The binder, a 119-residue nanobody (VHH), covered a mostly helical surface of a bacterial anti-sigma factor antagonist, where a patch of leucine and phenylalanine side chains lay among arginines, glutamines and small polar residues. All structures and binding effects described here were predicted by computation, not measured in the laboratory.

Target sequence: MQVQLEAYGHWQVIRVSGQIDSKTVGELRDFIDTELKPSQPVALELTDVPFMSSAGLRTLLTLQRKTQDMGVDLVLIGVADDIADTMKVTGFYQFFTVYDSLQAIPGA

Starting binder, numbered sequentially rather than by an antibody scheme: QWQLVESGGGLVQAGGSLRLSCTASGFTFSNYYMGWYRQTAGNEREWVAFINPYGNTAYADSVKGRFTISRDNAKNTVYLQMNSLKPEDTAVYYCATTRMTDDRIEIYWGQGTPVTVSS

In the starting model, CDR3 rested M100 against target L57, R58, L61 and F92, paired D102 with target R58, and made backbone hydrogen bonds to target S54. Binder Y33 in CDR1 met target L61, Q64, F92 and F95. CDR2 covered target G91, Q94 and F95, and its Y54 reached target R65 and Q68. Each round was made from, and compared with, the best design so far, called the working design.

## Round 1: M100D

Introduced into the starting binder, M100D was a large setback for predicted binding. The CDR3 methionine had lain against target L57, R58, L61 and F92, whereas the aspartate variant could not be placed reliably. Burying a carboxylate among these largely nonpolar groups probably cost more than the nearby arginine could repay.

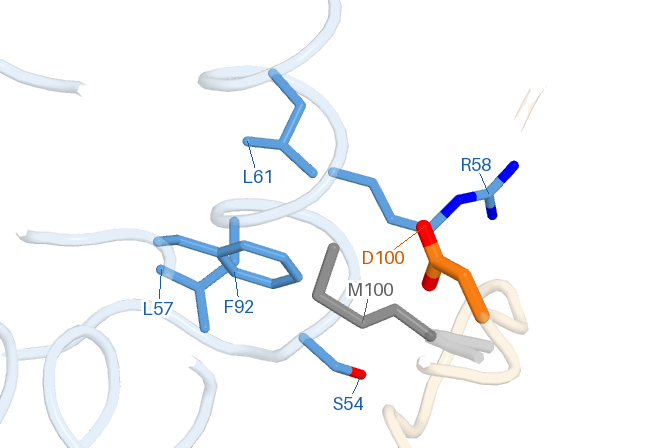
M100D laid onto the starting pose near target S54, L57, R58, L61 and F92, with the old side chain gray, the new one orange and target residues blue. Each close-up shows one of several predicted models, with close polar atoms joined by dashes; some don't hold up in repeat predictions, and the text doesn't count them.

## Round 2: M100L

Engineered into the same binder, M100L greatly tightened modelled binding and was carried forward. Leucine kept the contacts with target L57, R58 and F92 and the backbone hydrogen bond to R58. It no longer reached target L61, and binder I105 left target T90, so the gain was not evident from these contact changes. A branched hydrophobic side chain, less flexible than methionine, may have been easier to order in this site.

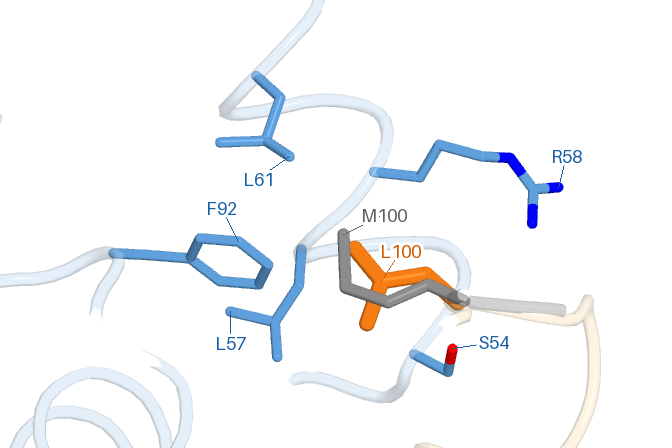
M100L beside target S54, L57, R58, L61 and F92.

## Round 3: N52Y

With N52Y, the modelled complex seemed much more loosely bound than that of the working design. The CDR2 asparagine had touched target F95, and no dependable binding geometry emerged with tyrosine. Aromatic rings often pair well, but binder F50 and N56 also met F95 and may have left too little room.

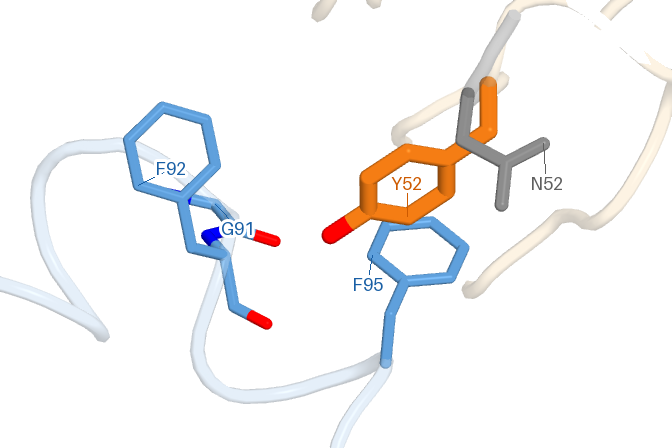
N52Y overlaid on the earlier pose, with target G91, F92 and F95.

## Round 4: N52Q+L100V

The N52Q+L100V substitutions sharply reduced predicted affinity. Glutamine still met target F95. Valine retained leucine's packing partners and added target S54 and L61, but the backbone hydrogen bond to target R58 disappeared, as did the working design's hydrogen bond from framework Y37 to the backbone of target V89. Binder D102 gained contacts with target R29 and A55. The lost bonds may have mattered more than the additions, although neither mutation could be blamed separately.

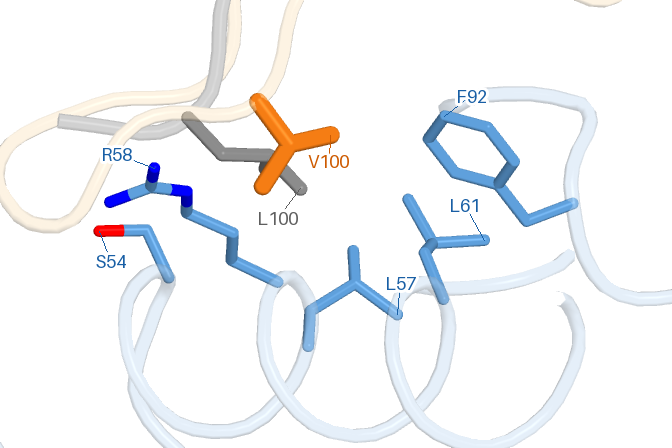
L100V among target S54, L57, R58, L61 and F92.

## Round 5: F50K+A58F

The F50K+A58F variant was predicted to associate far less readily than the working design. In CDR2, F50 had covered target T90, G91, Q94 and F95, while A58 sat against Q94 and F95. The variant's position on the target was uncertain. Either a charge in place of the broad ring or added bulk at the alanine could have disturbed this packing.

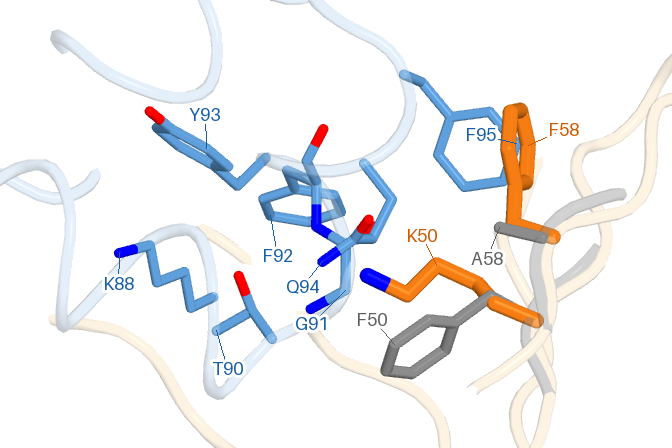
F50K+A58F superimposed on the earlier pose, with target K88, T90, G91, F92, Y93, Q94 and F95.

## Round 6: D102W

Placed in CDR3, D102W was a severe setback for computed binding. Aspartate had formed a salt bridge with target R58, and the tryptophan variant yielded no trustworthy complex. The large, neutral indole offered no countercharge to the arginine and may also have crowded the loop.

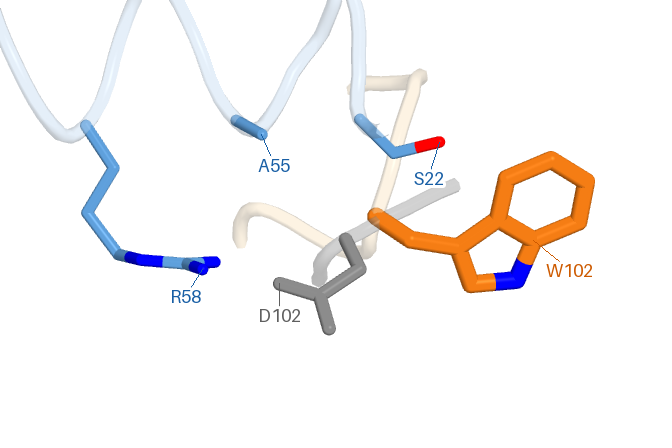
D102W laid onto the earlier pose beside target S22, A55 and R58.

## Round 7: L100F

Built into the working design, L100F greatly loosened predicted binding. Leucine had fitted against target L57, R58 and F92, but the contacts of phenylalanine could not be assigned with confidence. Hydrophobicity alone appeared insufficient here, perhaps because a rigid, flat ring did not match the available space.

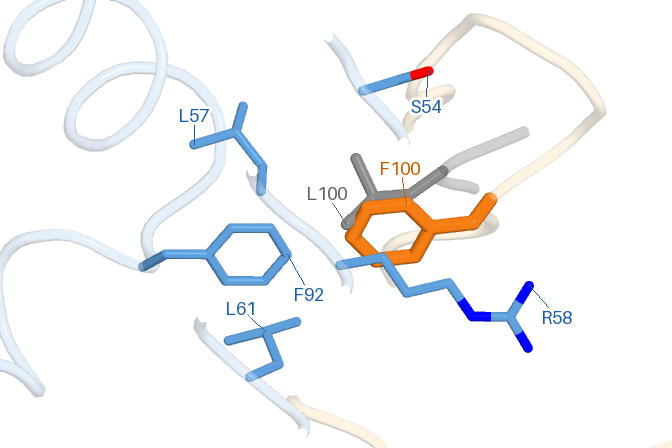
L100F with target S54, L57, R58, L61 and F92.

## Round 8: N52D+L100M

With N52D+L100M, the complex was expected to be far more weakly held. No reliable arrangement replaced the contacts of binder N52 with target F95 and of binder L100 with target L57, R58 and F92. Restoring methionine reversed the gain of round 2 and probably contributed. A charge beside the F95 ring may have added to the cost.

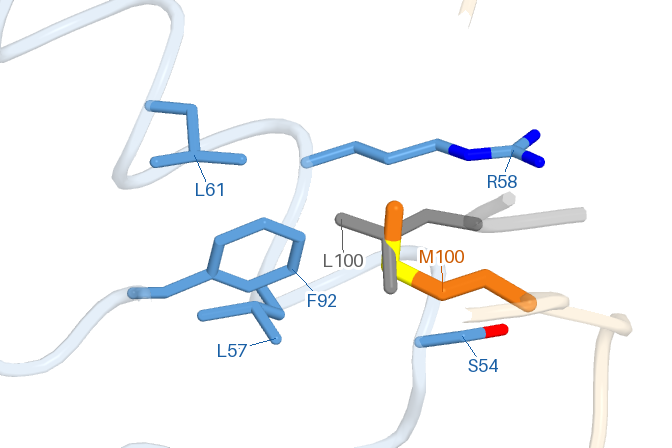
L100M near target S54, L57, R58, L61 and F92.

## Round 9: Y54F

The Y54F substitution enhanced predicted affinity and joined M100L in the working design. Without its hydroxyl, the CDR2 ring still lay against target R65 and Q68 and also reached Q64, while binder L100 picked up target L61. Arginine and glutamine have nonpolar stems beneath their polar tips, and phenylalanine may have settled more closely along them on this helix.

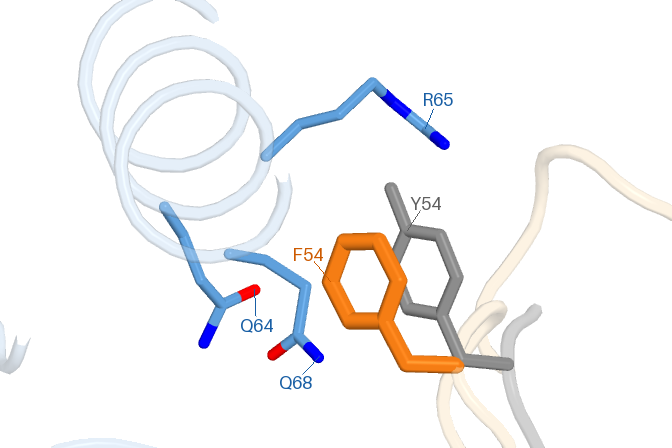
Y54F alongside target Q64, R65 and Q68.

## Round 10: N52S+F54Y

The N52S+F54Y variant was computed to associate much less readily than the working design. Serine still touched target F95. The restored tyrosine packed against and hydrogen-bonded to target R65 but lost Q64 and Q68. Binder F50 lost target T90, and binder L100 exchanged target L61 for S54. The decline exceeded the gain of round 9, suggesting that shortening residue 52 carried a cost of its own.

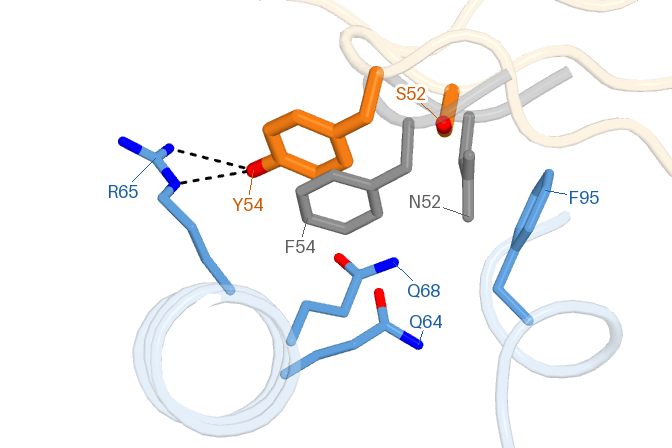
N52S+F54Y with target Q64, R65, Q68 and F95.

## Round 11: Y33T+N52V

Introduced together, Y33T+N52V dealt a large setback to modelled binding. Binder Y33 had spanned target L61, F92 and F95 and hydrogen-bonded to Q64, while binder N52 adjoined F95. The variant had no well-defined placement. Threonine may have left the hydrophobic patch poorly covered, or the branched valine may have fitted badly in CDR2.

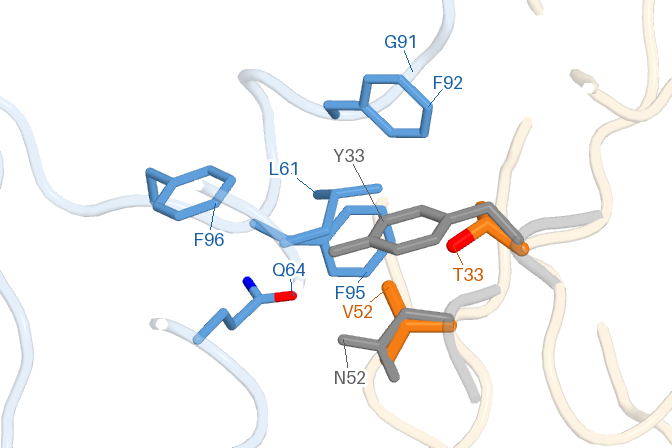
Y33T+N52V overlaid on the earlier pose, with target L61, Q64, G91, F92, F95 and F96.

## Round 12: Y33D+F54S

Engineered into the working design, Y33D+F54S strongly weakened predicted binding. The pair removed the CDR1 ring from target L61, F92 and F95 and the CDR2 ring from target Q64, R65 and Q68, and the resulting geometry was uncertain. Lost nonpolar surface and a carboxylate facing phenylalanines were both plausible causes.

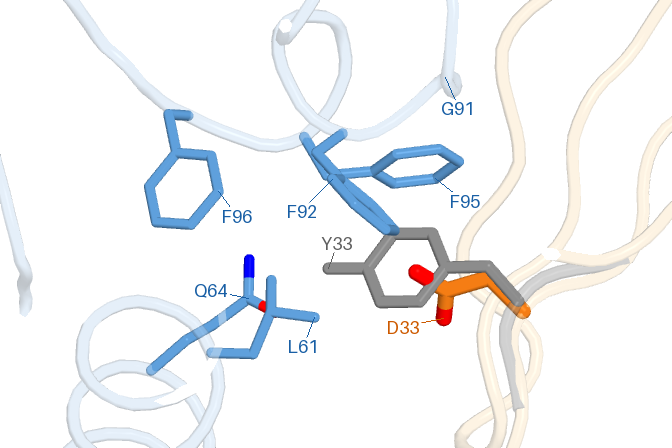
Y33D superimposed on the earlier pose near target L61, Q64, G91, F92, F95 and F96.

## Round 13: L100N+D102Q

With L100N+D102Q, the computed complex seemed far more loosely bound. Binder L100 had packed against target L57, R58, L61 and F92, and binder D102 had paired with the charge of R58. The variant could not be positioned with confidence. Neutral, polar amides presumably supplied neither the hydrophobic packing nor the salt bridge, though the two effects were not separated.

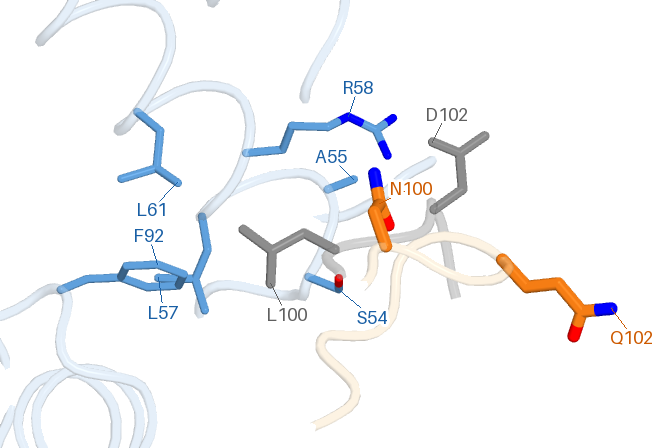
L100N+D102Q laid onto the earlier pose, with target S54, A55, L57, R58, L61 and F92.

## Round 14: D102E

The D102E substitution was roughly neutral with respect to predicted affinity and was not retained. Glutamate preserved the salt bridge to target R58, packed against that residue and also formed a salt bridge with target R29. Keeping the charge seemed sufficient, and the added contacts may have been offset by the cost of ordering a longer side chain.

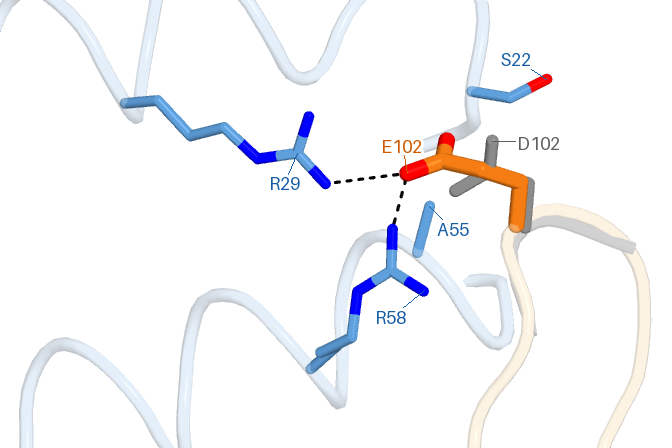
D102E beside target S22, R29, A55 and R58.

## Round 15: F50S+I105L

The F50S+I105L variant was expected to associate less readily than the working design. Serine kept target F95 but gave up the ring's contacts with T90, G91 and Q94. In CDR3, I105 had by now come to lie against target S54 and L57, whereas leucine met T90. Binder D102 gained a salt bridge to target R29 and contact with A55. Reduced coverage by CDR2 was a plausible cause, but neither mutation was tested alone.

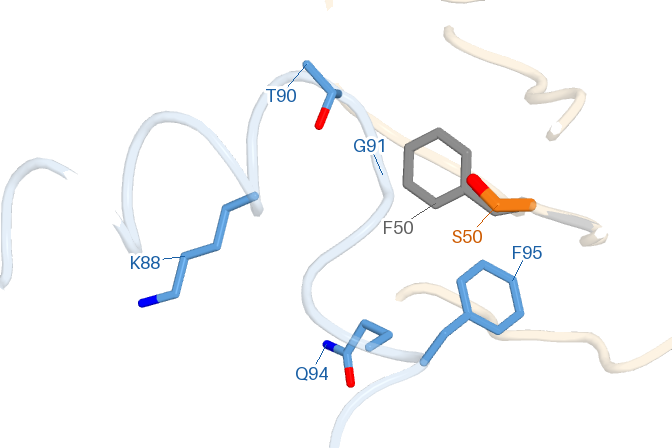
F50S with target K88, T90, G91, Q94 and F95.

## Round 16: Y33F+D102N

Introduced into the working design, Y33F+D102N was a major setback for predicted binding. Both mutations roughly conserved shape, yet no credible binding mode emerged. Phenylalanine lacked the hydroxyl for tyrosine's hydrogen bond to target Q64, and asparagine lacked the charge for the salt bridge to target R58. A need for that charge agreed with rounds 6, 13 and 14, although an effect of Y33F could not be excluded.

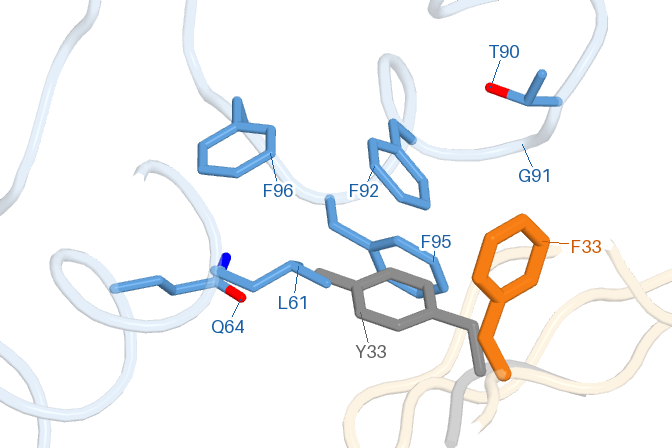
Y33F among target L61, Q64, T90, G91, F92, F95 and F96.

## Round 17: N31Y

Engineered into CDR1, N31Y left modelled binding about the same and was not carried forward. Asparagine had only grazed target R65, and tyrosine did likewise. The position appeared too peripheral for the larger side chain to bury useful surface.

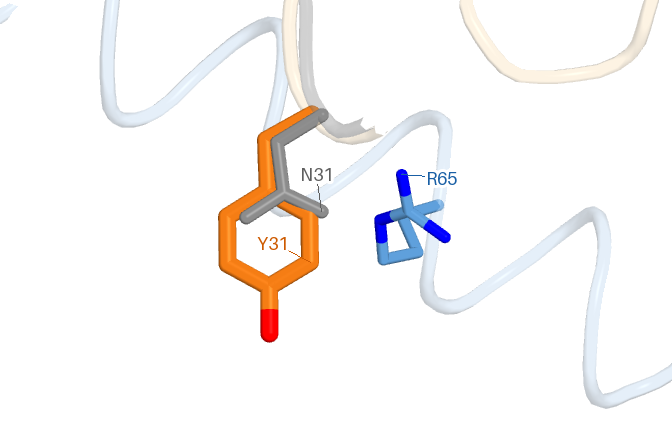
N31Y and target R65.

## Round 18: F54H

With F54H, the complex was predicted to be much less tightly bound. Phenylalanine had lain along target Q64, R65 and Q68, whereas the histidine variant's orientation remained unresolved. The smaller, more polar ring probably suited the stems of these side chains poorly, in keeping with the earlier preference for phenylalanine over tyrosine.

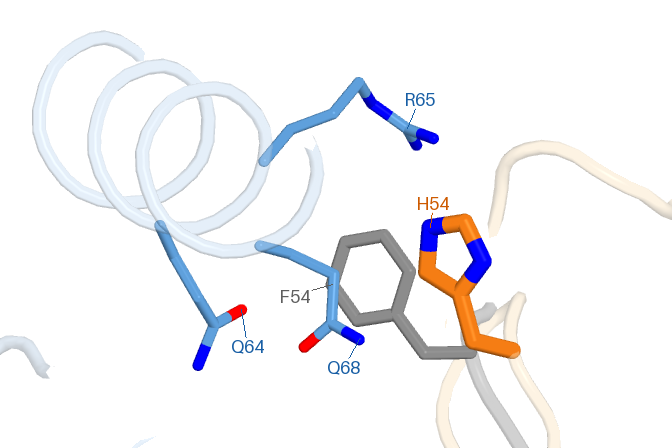
F54H overlaid on the earlier pose beside target Q64, R65 and Q68.

## Round 19: Y33L+I105L

The Y33L+I105L substitutions enhanced predicted affinity, and both were retained. Binder L33 kept target F92 and F95 and gained G91, giving up L61 and the hydrogen bond to Q64. Binder residue 105 moved from target S54 and L57 to T90. Both leucines thus engaged the stretch around target G91, where they may have fitted more snugly. Neither could be credited alone, but the Q64 hydrogen bond appeared dispensable in this combination.

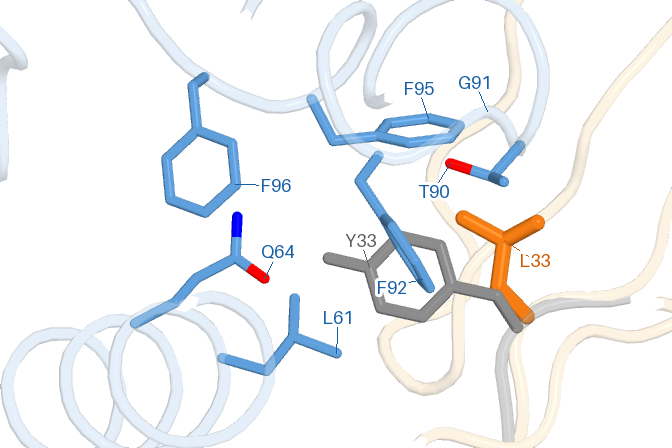
Y33L with target L61, Q64, T90, G91, F92, F95 and F96.

## The resulting design and the target's preferences

The best design overall carried Y33L+Y54F+M100L+I105L. Its interface was modelled with confidence, and it was predicted to bind far better than the starting nanobody.

Final sequence: QWQLVESGGGLVQAGGSLRLSCTASGFTFSNYLMGWYRQTAGNEREWVAFINPFGNTAYADSVKGRFTISRDNAKNTVYLQMNSLKPEDTAVYYCATTRLTDDRLEIYWGQGTPVTVSS

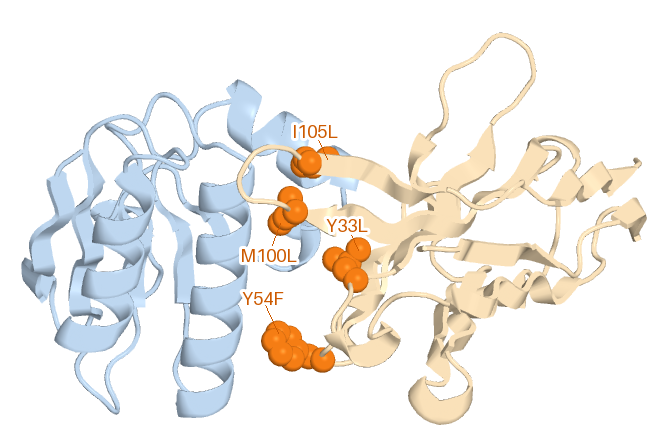
The whole final complex, with the target pale blue, the binder pale orange and the side chains that differ from the start as orange spheres.

The predictions favored nonpolar side chains of particular shapes. At binder position 100, facing target L57, R58 and F92, leucine far surpassed methionine, while phenylalanine and aspartate fared badly. At position 54, along target Q64, R65 and Q68, phenylalanine was preferred to tyrosine and histidine. Leucines at 33 and 105 were favored as a pair, covering target T90, G91, F92 and F95 alongside binder F50 and A58. Variants with small polar residues at 33, or without the ring at 50, did worse, though each carried another mutation.

Among polar positions, the predictions favored aspartate or glutamate at binder 102, opposite target R58, and asparagine at 52, beside target F95, although only tyrosine was tried there alone. The best model also held the CDR3 backbone hydrogen bonds to target S54 and R58 and the bond from binder Y37 to target V89. Additional contacts at 102 and extra bulk at 31 brought no computed benefit. The changes to avoid, on these predictions, were placing charge against the hydrophobic patch, putting aromatic rings at binder positions 52 or 100, and removing the negative charge at 102.